The starting design was an antibody Fv that sat across a helix and the neighbouring strands and loops of its target, a glyoxalase-like domain-containing protein from Nocardia.

Target sequence: MTSGDQPPAEERHGDEIASIRDQLRSIEDTAGAGYRVVREPNPPYGWNLVDPTGVVVCSGPLDRLELWVTRRNTESGQ

Starting Fv: VH: QVQLVQSGAEVKKPGASVKVSCKASGYTFTSYYIHWVRQAPGQGLEWMGYIDPKKGEAKYNEKFKGKATMTSDTSASTAYMELSSLRSDDTAVYYCARARFPLEPFDYWGQGTTVTVSS VL: DIVMTQSPSTLSASVGDRVTITCKASQSVLIMLAWYQQKPGKAPKLLISDIDELQSGVPSRFSGSGSGTEFTLTISSLQPDDFATYFCQQTDQEPLTFGQGTKLEIK

Modelled complex:
Amino acid sequence: MTSGDQPPAEERHGDEIASIRDQLRSIEDTAGAGYRVVREPNPPYGWNLVDPTGVVVCSGPLDRLELWVTRRNTESGQ
Amino acid sequence: QVQLVQSGAEVKKPGASVKVSCKASGYTFTSYYIHWVRQAPGQGLEWMGYIDPKKGEAKYNEKFKGKATMTSDTSASTAYMELSSLRSDDTAVYYCARARFPLEPFDYWGQGTTVTVSS
Amino acid sequence: DIVMTQSPSTLSASVGDRVTITCKASQSVLIMLAWYQQKPGKAPKLLISDIDELQSGVPSRFSGSGSGTEFTLTISSLQPDDFATYFCQQTDQEPLTFGQGTKLEIK
Repeated sequence: MTSGDQPPAEERHGDEIASIRDQLRSIEDTAGAGYRVVREPNPPYGWNLVDPTGVVVCSGPLDRLELWVTRRNTESGQ
Repeated sequence: QVQLVQSGAEVKKPGASVKVSCKASGYTFTSYYIHWVRQAPGQGLEWMGYIDPKKGEAKYNEKFKGKATMTSDTSASTAYMELSSLRSDDTAVYYCARARFPLEPFDYWGQGTTVTVSS
Repeated sequence: DIVMTQSPSTLSASVGDRVTITCKASQSVLIMLAWYQQKPGKAPKLLISDIDELQSGVPSRFSGSGSGTEFTLTISSLQPDDFATYFCQQTDQEPLTFGQGTKLEIK
């Protein structure tokens, strides 16, 4: 979908919001206890994955954070 | 119990400065950002900026750069906001409030400090 | 800056009424939307974060809903303690911005 073409606002926004909530929760659950996904205050306004000690371990769009956690778990789980 | 206790009301003349304090208790002071919010009489809430007490670094709403200076004293678990070159339109209630991260809502607020600027 | 516009500015209602306050953002704020209650002479109190997550100790008659740019706060059965001014806040990006407020008055 391009920025100039969109479905009915209420329906599309509702589905997008539910998907964002699910992805945020999934990343935090996969990352483990004490990890948080928080909004980045500076442009381009992505997300930060914060470990239990408060250190940002990955930044970017949610897909990047999801990939990072998956790769980390695969490497440590070996 | 988490508490933010602010300094008392101030009456100032135009051109003066004022420093408002916000003493935190009941939690680890350096683990939370302290935001400052202004409310002019009969008006809504306006975000002014925050201090990160762990790093001692402040970030300001552009509107208040040069007007407000935000600092903290970790040994006293206290945040400060100084307003300089006061004008009558700086008359407002000033609140401190905390958040775990910069882009999160404020779960605890100070009681507010009324600053009145009159000639 | 993201502009948050509340409606109505003033709402008169009776105890027991169902009331709804709306907040519109000038652009999507995703789920980064909170509601505060403020009584005269008091600091604001956080009621709801992330559109619909009630804070601890907030009565279940309060609820939030919305999507991206349009949000509502609902009180299902108004109580005397609920007469106050309500503010929405976006925390998606700086500067953090509040709606102008909705004053809920006794009819």

Every structure and every effect on binding here was predicted by computation, and none was measured. Numbering runs sequentially along each chain; antibody residues are marked heavy or light, and all others belong to the target.

The light chain covered the helix, with light Ile31 against Ile17 and Arg21 and light Asp52 in a salt bridge to Arg21. On the strands, heavy Phe101 lay over Val38 and Val50, while heavy Glu104 paired with Arg36. The two chains met at Arg39, which was surrounded by heavy Leu103, light Met32 and light Asp92.

The first design combined heavy P102I with light E94F. What the pair did, basically, was sharply reduce predicted binding. Heavy Pro102 had only grazed Pro41, and light Glu94 had rested against it. The mutant could not be placed reliably on the target, so there were no new contacts to interpret. Crowding around Pro41 was one possible cause, and the starting design remained the baseline.

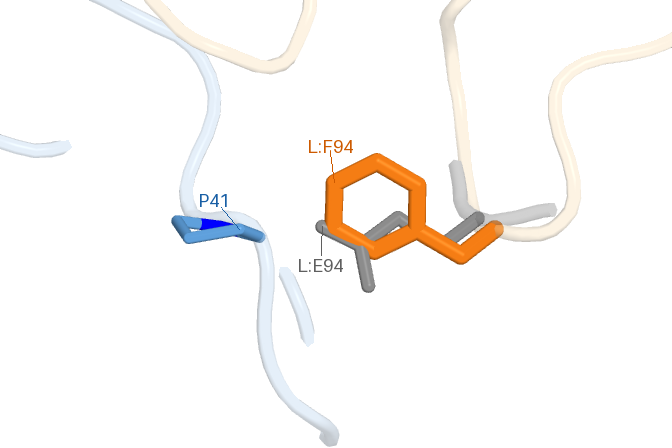
Light E94F beside Pro41, with the old side chain in gray, the new one in orange and the target in blue. Here and below, any dashes link polar atoms that lie close in one sampled model; only those that persist from model to model count as bonds in the text.

Next came light I31L with light D92W, and the modeled complex suggested tighter binding than the baseline. Light Leu31 stayed on Arg21 but left Ile17. Light Trp92 gave up the aspartate's salt bridge, lay against Arg39 and Trp47, and hydrogen-bonded to Arg39 through its own backbone. Light Glu53 also gained a salt bridge to Arg21. The new contacts may have outweighed those lost, though neither mutation could be credited alone. Both were carried forward.

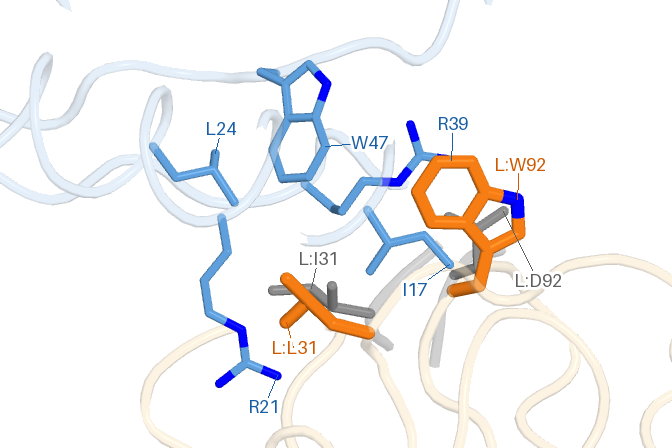
Light I31L and D92W with Ile17, Arg21, Leu24, Arg39 and Trp47.

With heavy L103T and light D50S, affinity was estimated to be higher again. Heavy Thr103 kept the leucine's contacts with Arg39 and Pro41 and added a hydrogen bond to the Arg39 backbone, plausibly because a small hydroxyl-bearing residue suited that stretch of main chain. Light Ser50 shed a charge while retaining the bond from its own backbone to Arg21. Elsewhere, heavy Lys54 reached the Thr53 backbone. This became the baseline.

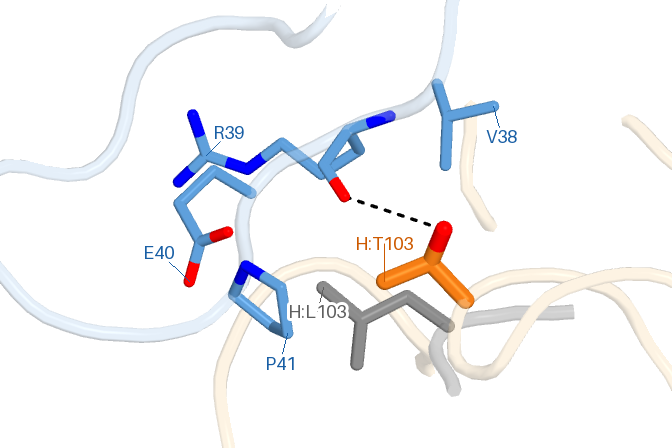
Heavy L103T alongside Val38, Arg39, Glu40 and Pro41.

The binder bearing light T91K was predicted to stick about as well as the baseline. Threonine and lysine alike only brushed Arg39, so the added charge apparently had little to act on. Heavy Lys59 gained a hydrogen bond to Asn42 while light Leu31 slipped off Arg21, and the mutation was not kept.

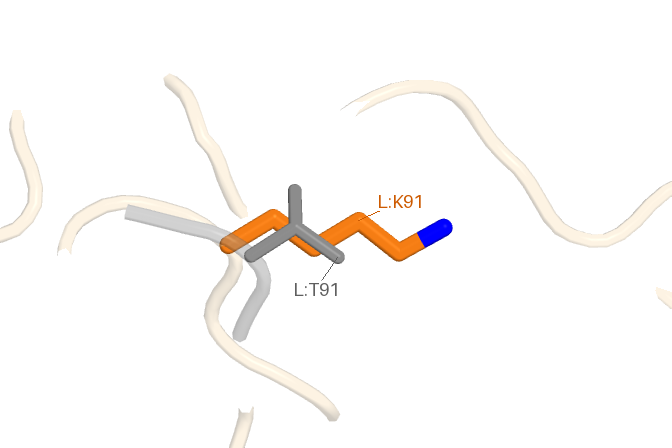
Light T91K, with no target residue near enough to be drawn.

What light L30D and light D52Q did together was lower predicted binding. Light Leu30 had nestled against Ile17 and Ile20, which the aspartate hardly reached. Light Gln52 still touched Arg21 but, being neutral, could not form the salt bridge. Either the lost hydrophobic contact or the lost charge pair could have been responsible, and the baseline stood.

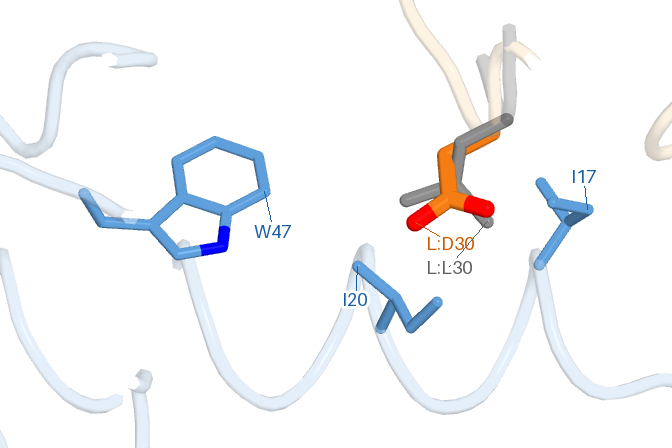
Light L30D near Ile17, Ile20 and Trp47.

Heavy T103L and light W92D restored two starting residues, and the model suggested that they loosened binding. Heavy Leu103 still touched Arg39 and Pro41 but lacked the hydrogen bond to the target backbone. Light Asp92 recovered its salt bridge at the expense of the tryptophan's packing and backbone hydrogen bond. Pairing a charge with Arg39 seemed insufficient to cover those losses, so both reversions were dropped.

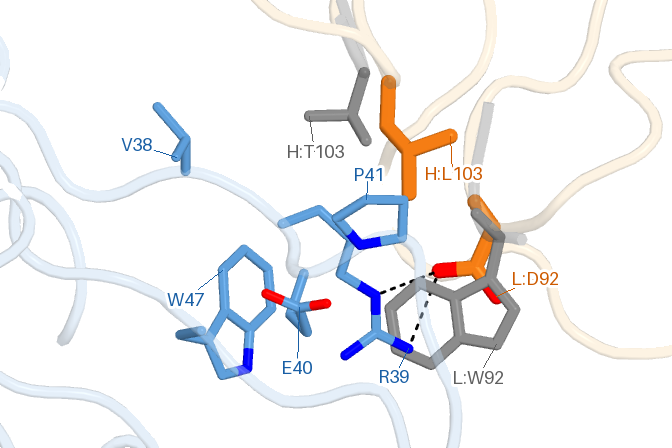
Heavy T103L and light W92D with Val38, Arg39, Glu40, Pro41 and Trp47.

For light M32E with light Q93D, the estimated affinity was far below the baseline's. Light Met32 had leaned on Arg39 and light Gln93 on Tyr45, but the mutant yielded no trustworthy complex. An acid near an arginine can look attractive, yet carboxylates are costly to strip of water, which may have mattered at these packing positions. Neither was retained.

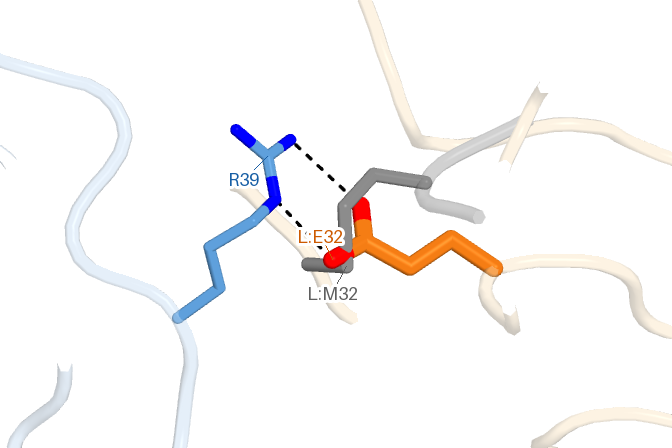
Light M32E next to Arg39.

The binder bearing heavy F101I was expected to hold the target less well than the baseline. The phenylalanine ring had spanned Arg36, Val38 and Val50, whereas isoleucine reached only Val38. Heavy Thr103 also lost its hydrogen bond, and heavy Arg100 came close to the like-charged Arg36. The cost may therefore have come from changes along the loop as well as from the missing ring. Phenylalanine stayed.

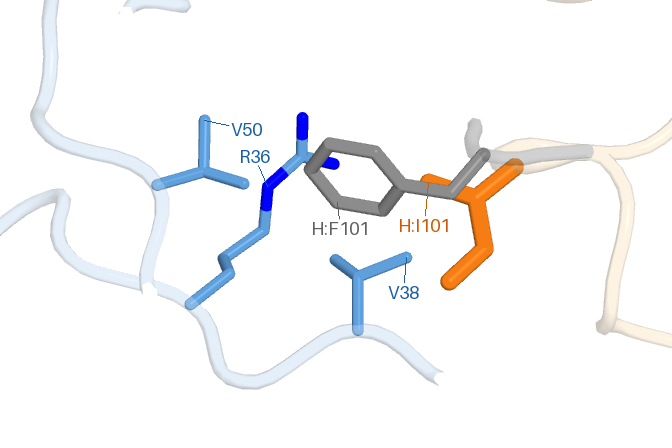
Heavy F101I with Arg36, Val38 and Val50.

Heavy K54D basically left predicted binding as it was. The lysine's hydrogen bond to the Thr53 backbone disappeared, and the aspartate found no lasting partner, while heavy Lys59 picked up Asn42. The Thr53 bond thus looked dispensable, or at least easy to compensate for. The baseline was unchanged.

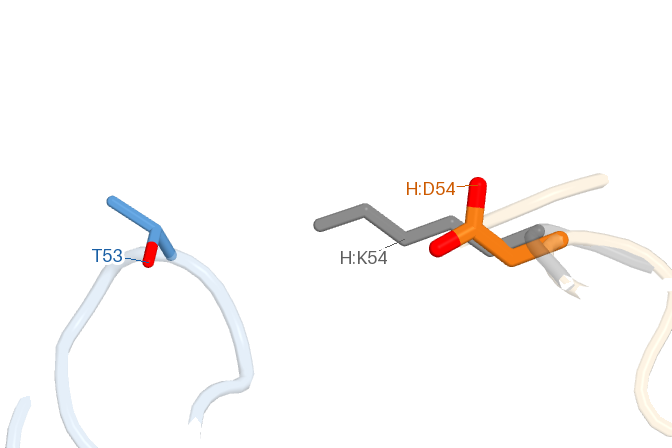
Heavy K54D near Thr53.

The modeled complex suggested that light W92N tightened binding relative to the baseline. The tryptophan's packing on Arg39 and Trp47 and its backbone hydrogen bond gave way to a side-chain hydrogen bond from light Asn92 to Arg39. Light Leu31 gained contact with Leu24, although light Glu70 came near the similarly charged Glu10. A compact, neutral partner for Arg39 apparently served better than a large aromatic surface, and the asparagine joined the baseline.

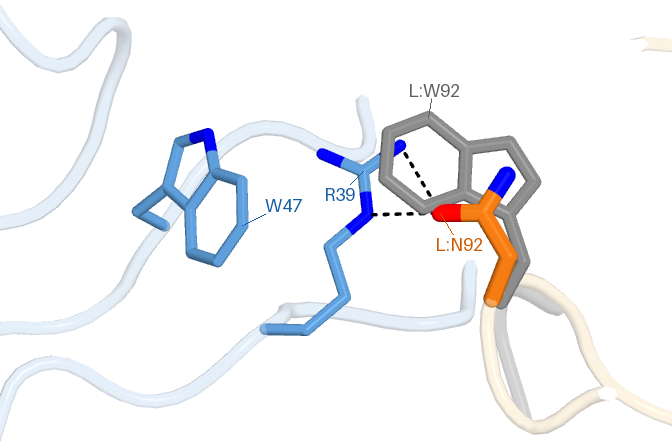
Light W92N beside Arg39 and Trp47.

The affinity of the design with heavy F101E and light Q93R was estimated to be close to that of this new baseline. Heavy Glu101 touched only Val38, giving up the ring's contacts with Arg36 and Val50. Light Arg93 kept the glutamine's contact with Tyr45 but put a positive charge near Arg39. Both changes looked unfavorable, and the contacts did not explain why they were tolerated. Neither was adopted.

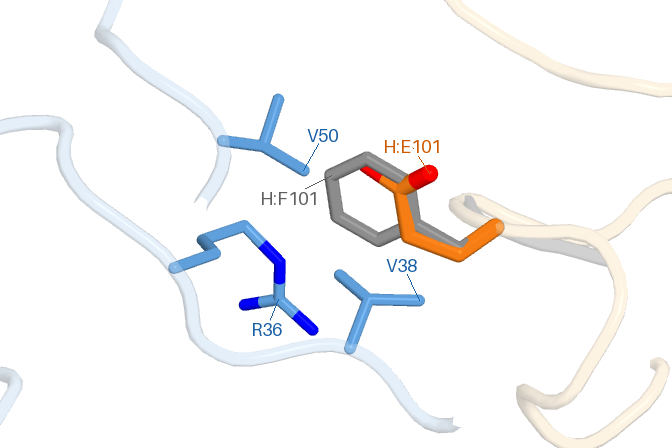
Heavy F101E with Arg36, Val38 and Val50.

The binder carrying heavy Y32F and heavy T103L was predicted to stick far worse than the baseline. Neither aromatic residue at heavy position 32 made a persistent target contact. Heavy Leu103 again kept the packing but lost the bond to the Arg39 backbone, and light Glu94 lost its hydrogen bonds to Pro41 and Asn42. That pointed toward the threonine mattering, though an indirect effect of heavy Y32F could not be excluded. The pair was discarded.

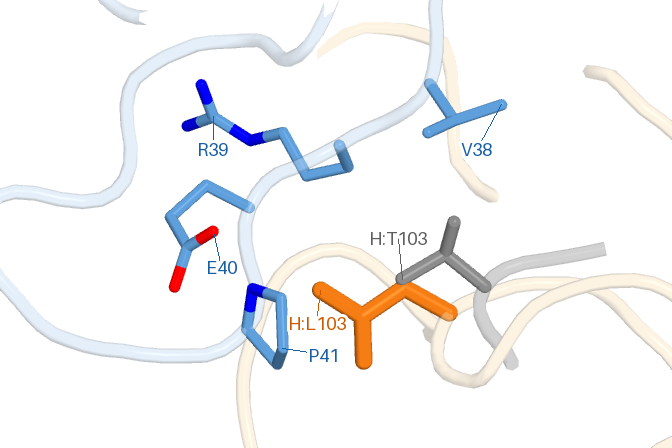
Heavy T103L alongside Val38, Arg39, Glu40 and Pro41.

What heavy T103E and light N92E did was cut predicted binding severely. Both original residues had hydrogen-bonded to Arg39, and with glutamates in their place no dependable binding arrangement emerged. Two longer, negatively charged side chains may have crowded and repelled each other around the same arginine. The baseline kept its neutral pair.

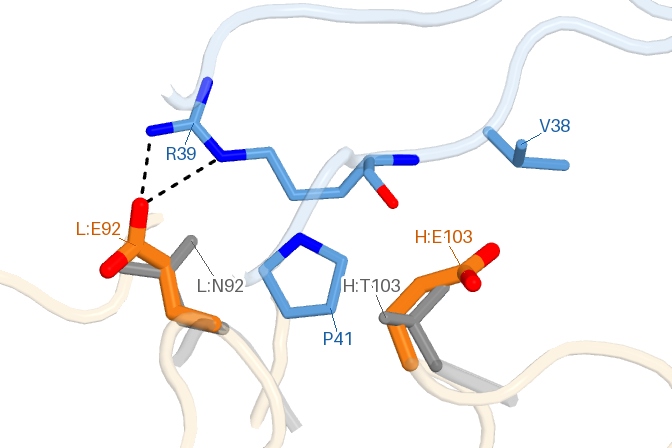
Heavy T103E and light N92E with Val38, Arg39 and Pro41.

For heavy K59L with light L30I, the modeled complex indicated looser binding. Heavy position 59 only skimmed Asn42 with either side chain. In this baseline light Leu30 lay against Ile17 and Trp47, whereas the isoleucine touched Ile20 instead, and light Leu31 moved off Leu24. Branching nearer the backbone may have suited this hydrophobic patch less well, although the two mutations were not separated. Both were left behind.

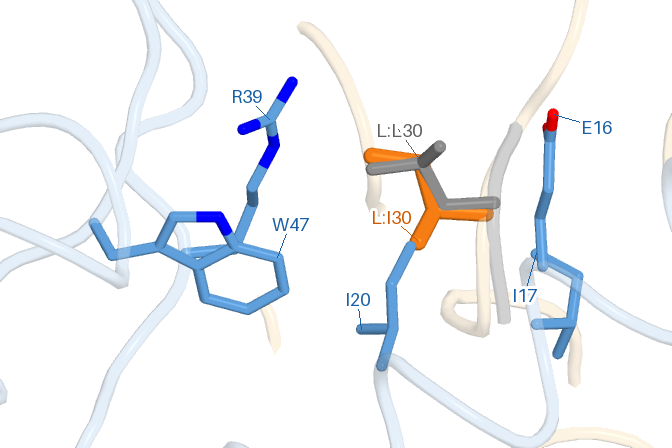
Light L30I among Glu16, Ile17, Ile20, Arg39 and Trp47.

The design with light L30E and light Q93M had a lower estimated affinity than the baseline. Light Met93 rested on Tyr45 as the glutamine had, but light Glu30 made only glancing contacts where leucine had fitted against Ile17 and Trp47. As with the earlier aspartate, a charge facing a nonpolar patch was a likely cause, and the design was set aside.

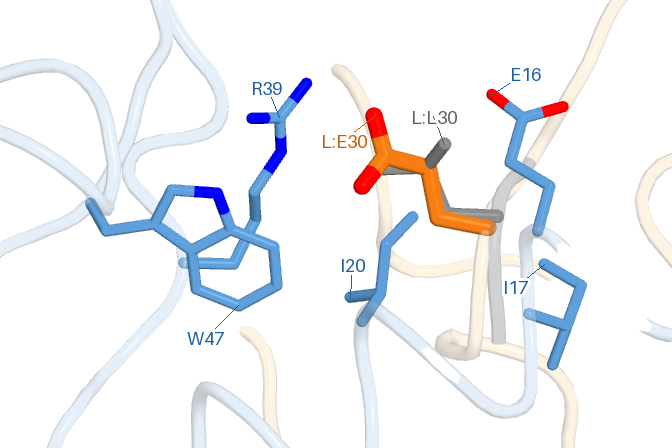
Light L30E among Glu16, Ile17, Ile20, Arg39 and Trp47.

The binder bearing light D52E was computed to hold on far worse than the baseline. The glutamate preserved the salt bridge to Arg21 and even added packing there, so the local contacts did not account for the drop. Farther away, light Leu31 lost Leu24, light Glu94 lost its backbone bond with Pro41, and heavy Lys54 lost Thr53. Accommodating one extra methylene may have shifted the whole Fv. Aspartate was retained.

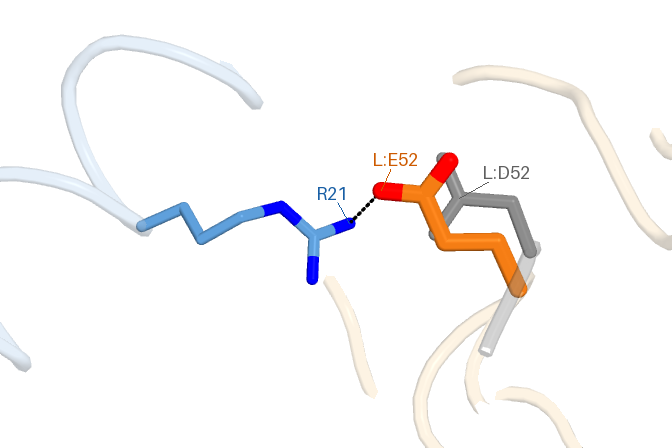
Light D52E next to Arg21.

The effect of light N92G with light E94I was to reduce predicted binding. Glycine had no side chain to hydrogen-bond with Arg39. Light Ile94 kept the packing and the backbone-to-backbone bond with Pro41, but lost the glutamate's packing and hydrogen bond with Asn42. Each mutation removed a polar contact, so either could have contributed, and neither was kept.

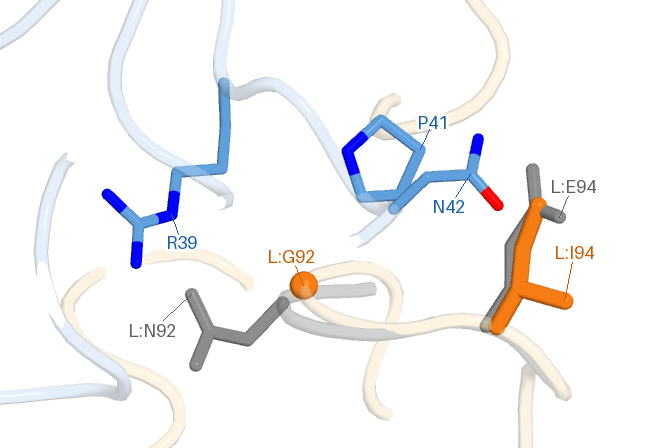
Light E94I and N92G with Arg39, Pro41 and Asn42.

The best design overall was the one established by light W92N. It differed from the start by heavy L103T and light I31L, D50S and D92N. Its predicted binding was far better than the starting design's, and its interface was modeled with confidence.

Final Fv: VH: QVQLVQSGAEVKKPGASVKVSCKASGYTFTSYYIHWVRQAPGQGLEWMGYIDPKKGEAKYNEKFKGKATMTSDTSASTAYMELSSLRSDDTAVYYCARARFPTEPFDYWGQGTTVTVSS VL: DIVMTQSPSTLSASVGDRVTITCKASQSVLLMLAWYQQKPGKAPKLLISSIDELQSGVPSRFSGSGSGTEFTLTISSLQPDDFATYFCQQTNQEPLTFGQGTKLEIK

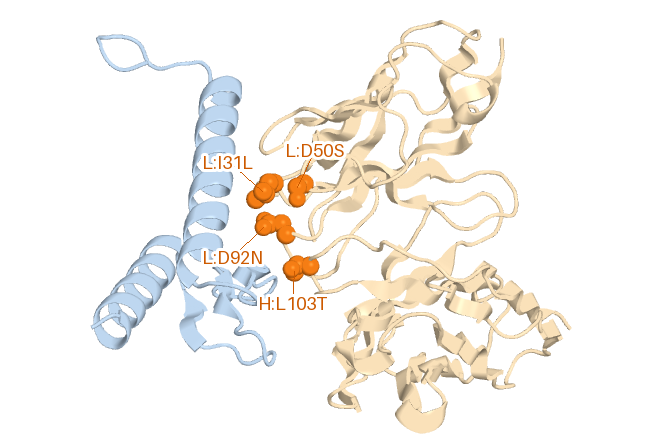
The whole final complex, with the target in pale blue, the binder in pale orange and the side chains that differ from the start as orange spheres.

Taken together, the predictions favored small, neutral hydrogen-bonding residues around Arg39: threonine at heavy 103 for its backbone and asparagine at light 92 for its side chain, with light Met32 packed alongside. On the helix, they favored leucine at light 30 for the patch formed by Ile17 and nearby Trp47, and the short acid, aspartate, at light 52 for Arg21. Light Leu31 and light Ser50 belonged to the preferred arrangement too, though neither was tested alone. Light Glu94 held the loop at Pro41 and Asn42, while heavy Phe101 and heavy Glu104 covered the strands. Phenylalanine was preferred to isoleucine at heavy 101, although glutamate was tolerated there in company with light Q93R. Heavy 54 and light 91 each accepted a change of charge.

The predictions argued against lengthening light Asp52 and, on the evidence of paired mutations, against acids at light 30, additional acids around Arg39, and nonpolar replacements for heavy Thr103 or light Glu94. On this target they tended to reward side chains of the right length and hydrogen-bonding ability over added bulk or complementary charge alone.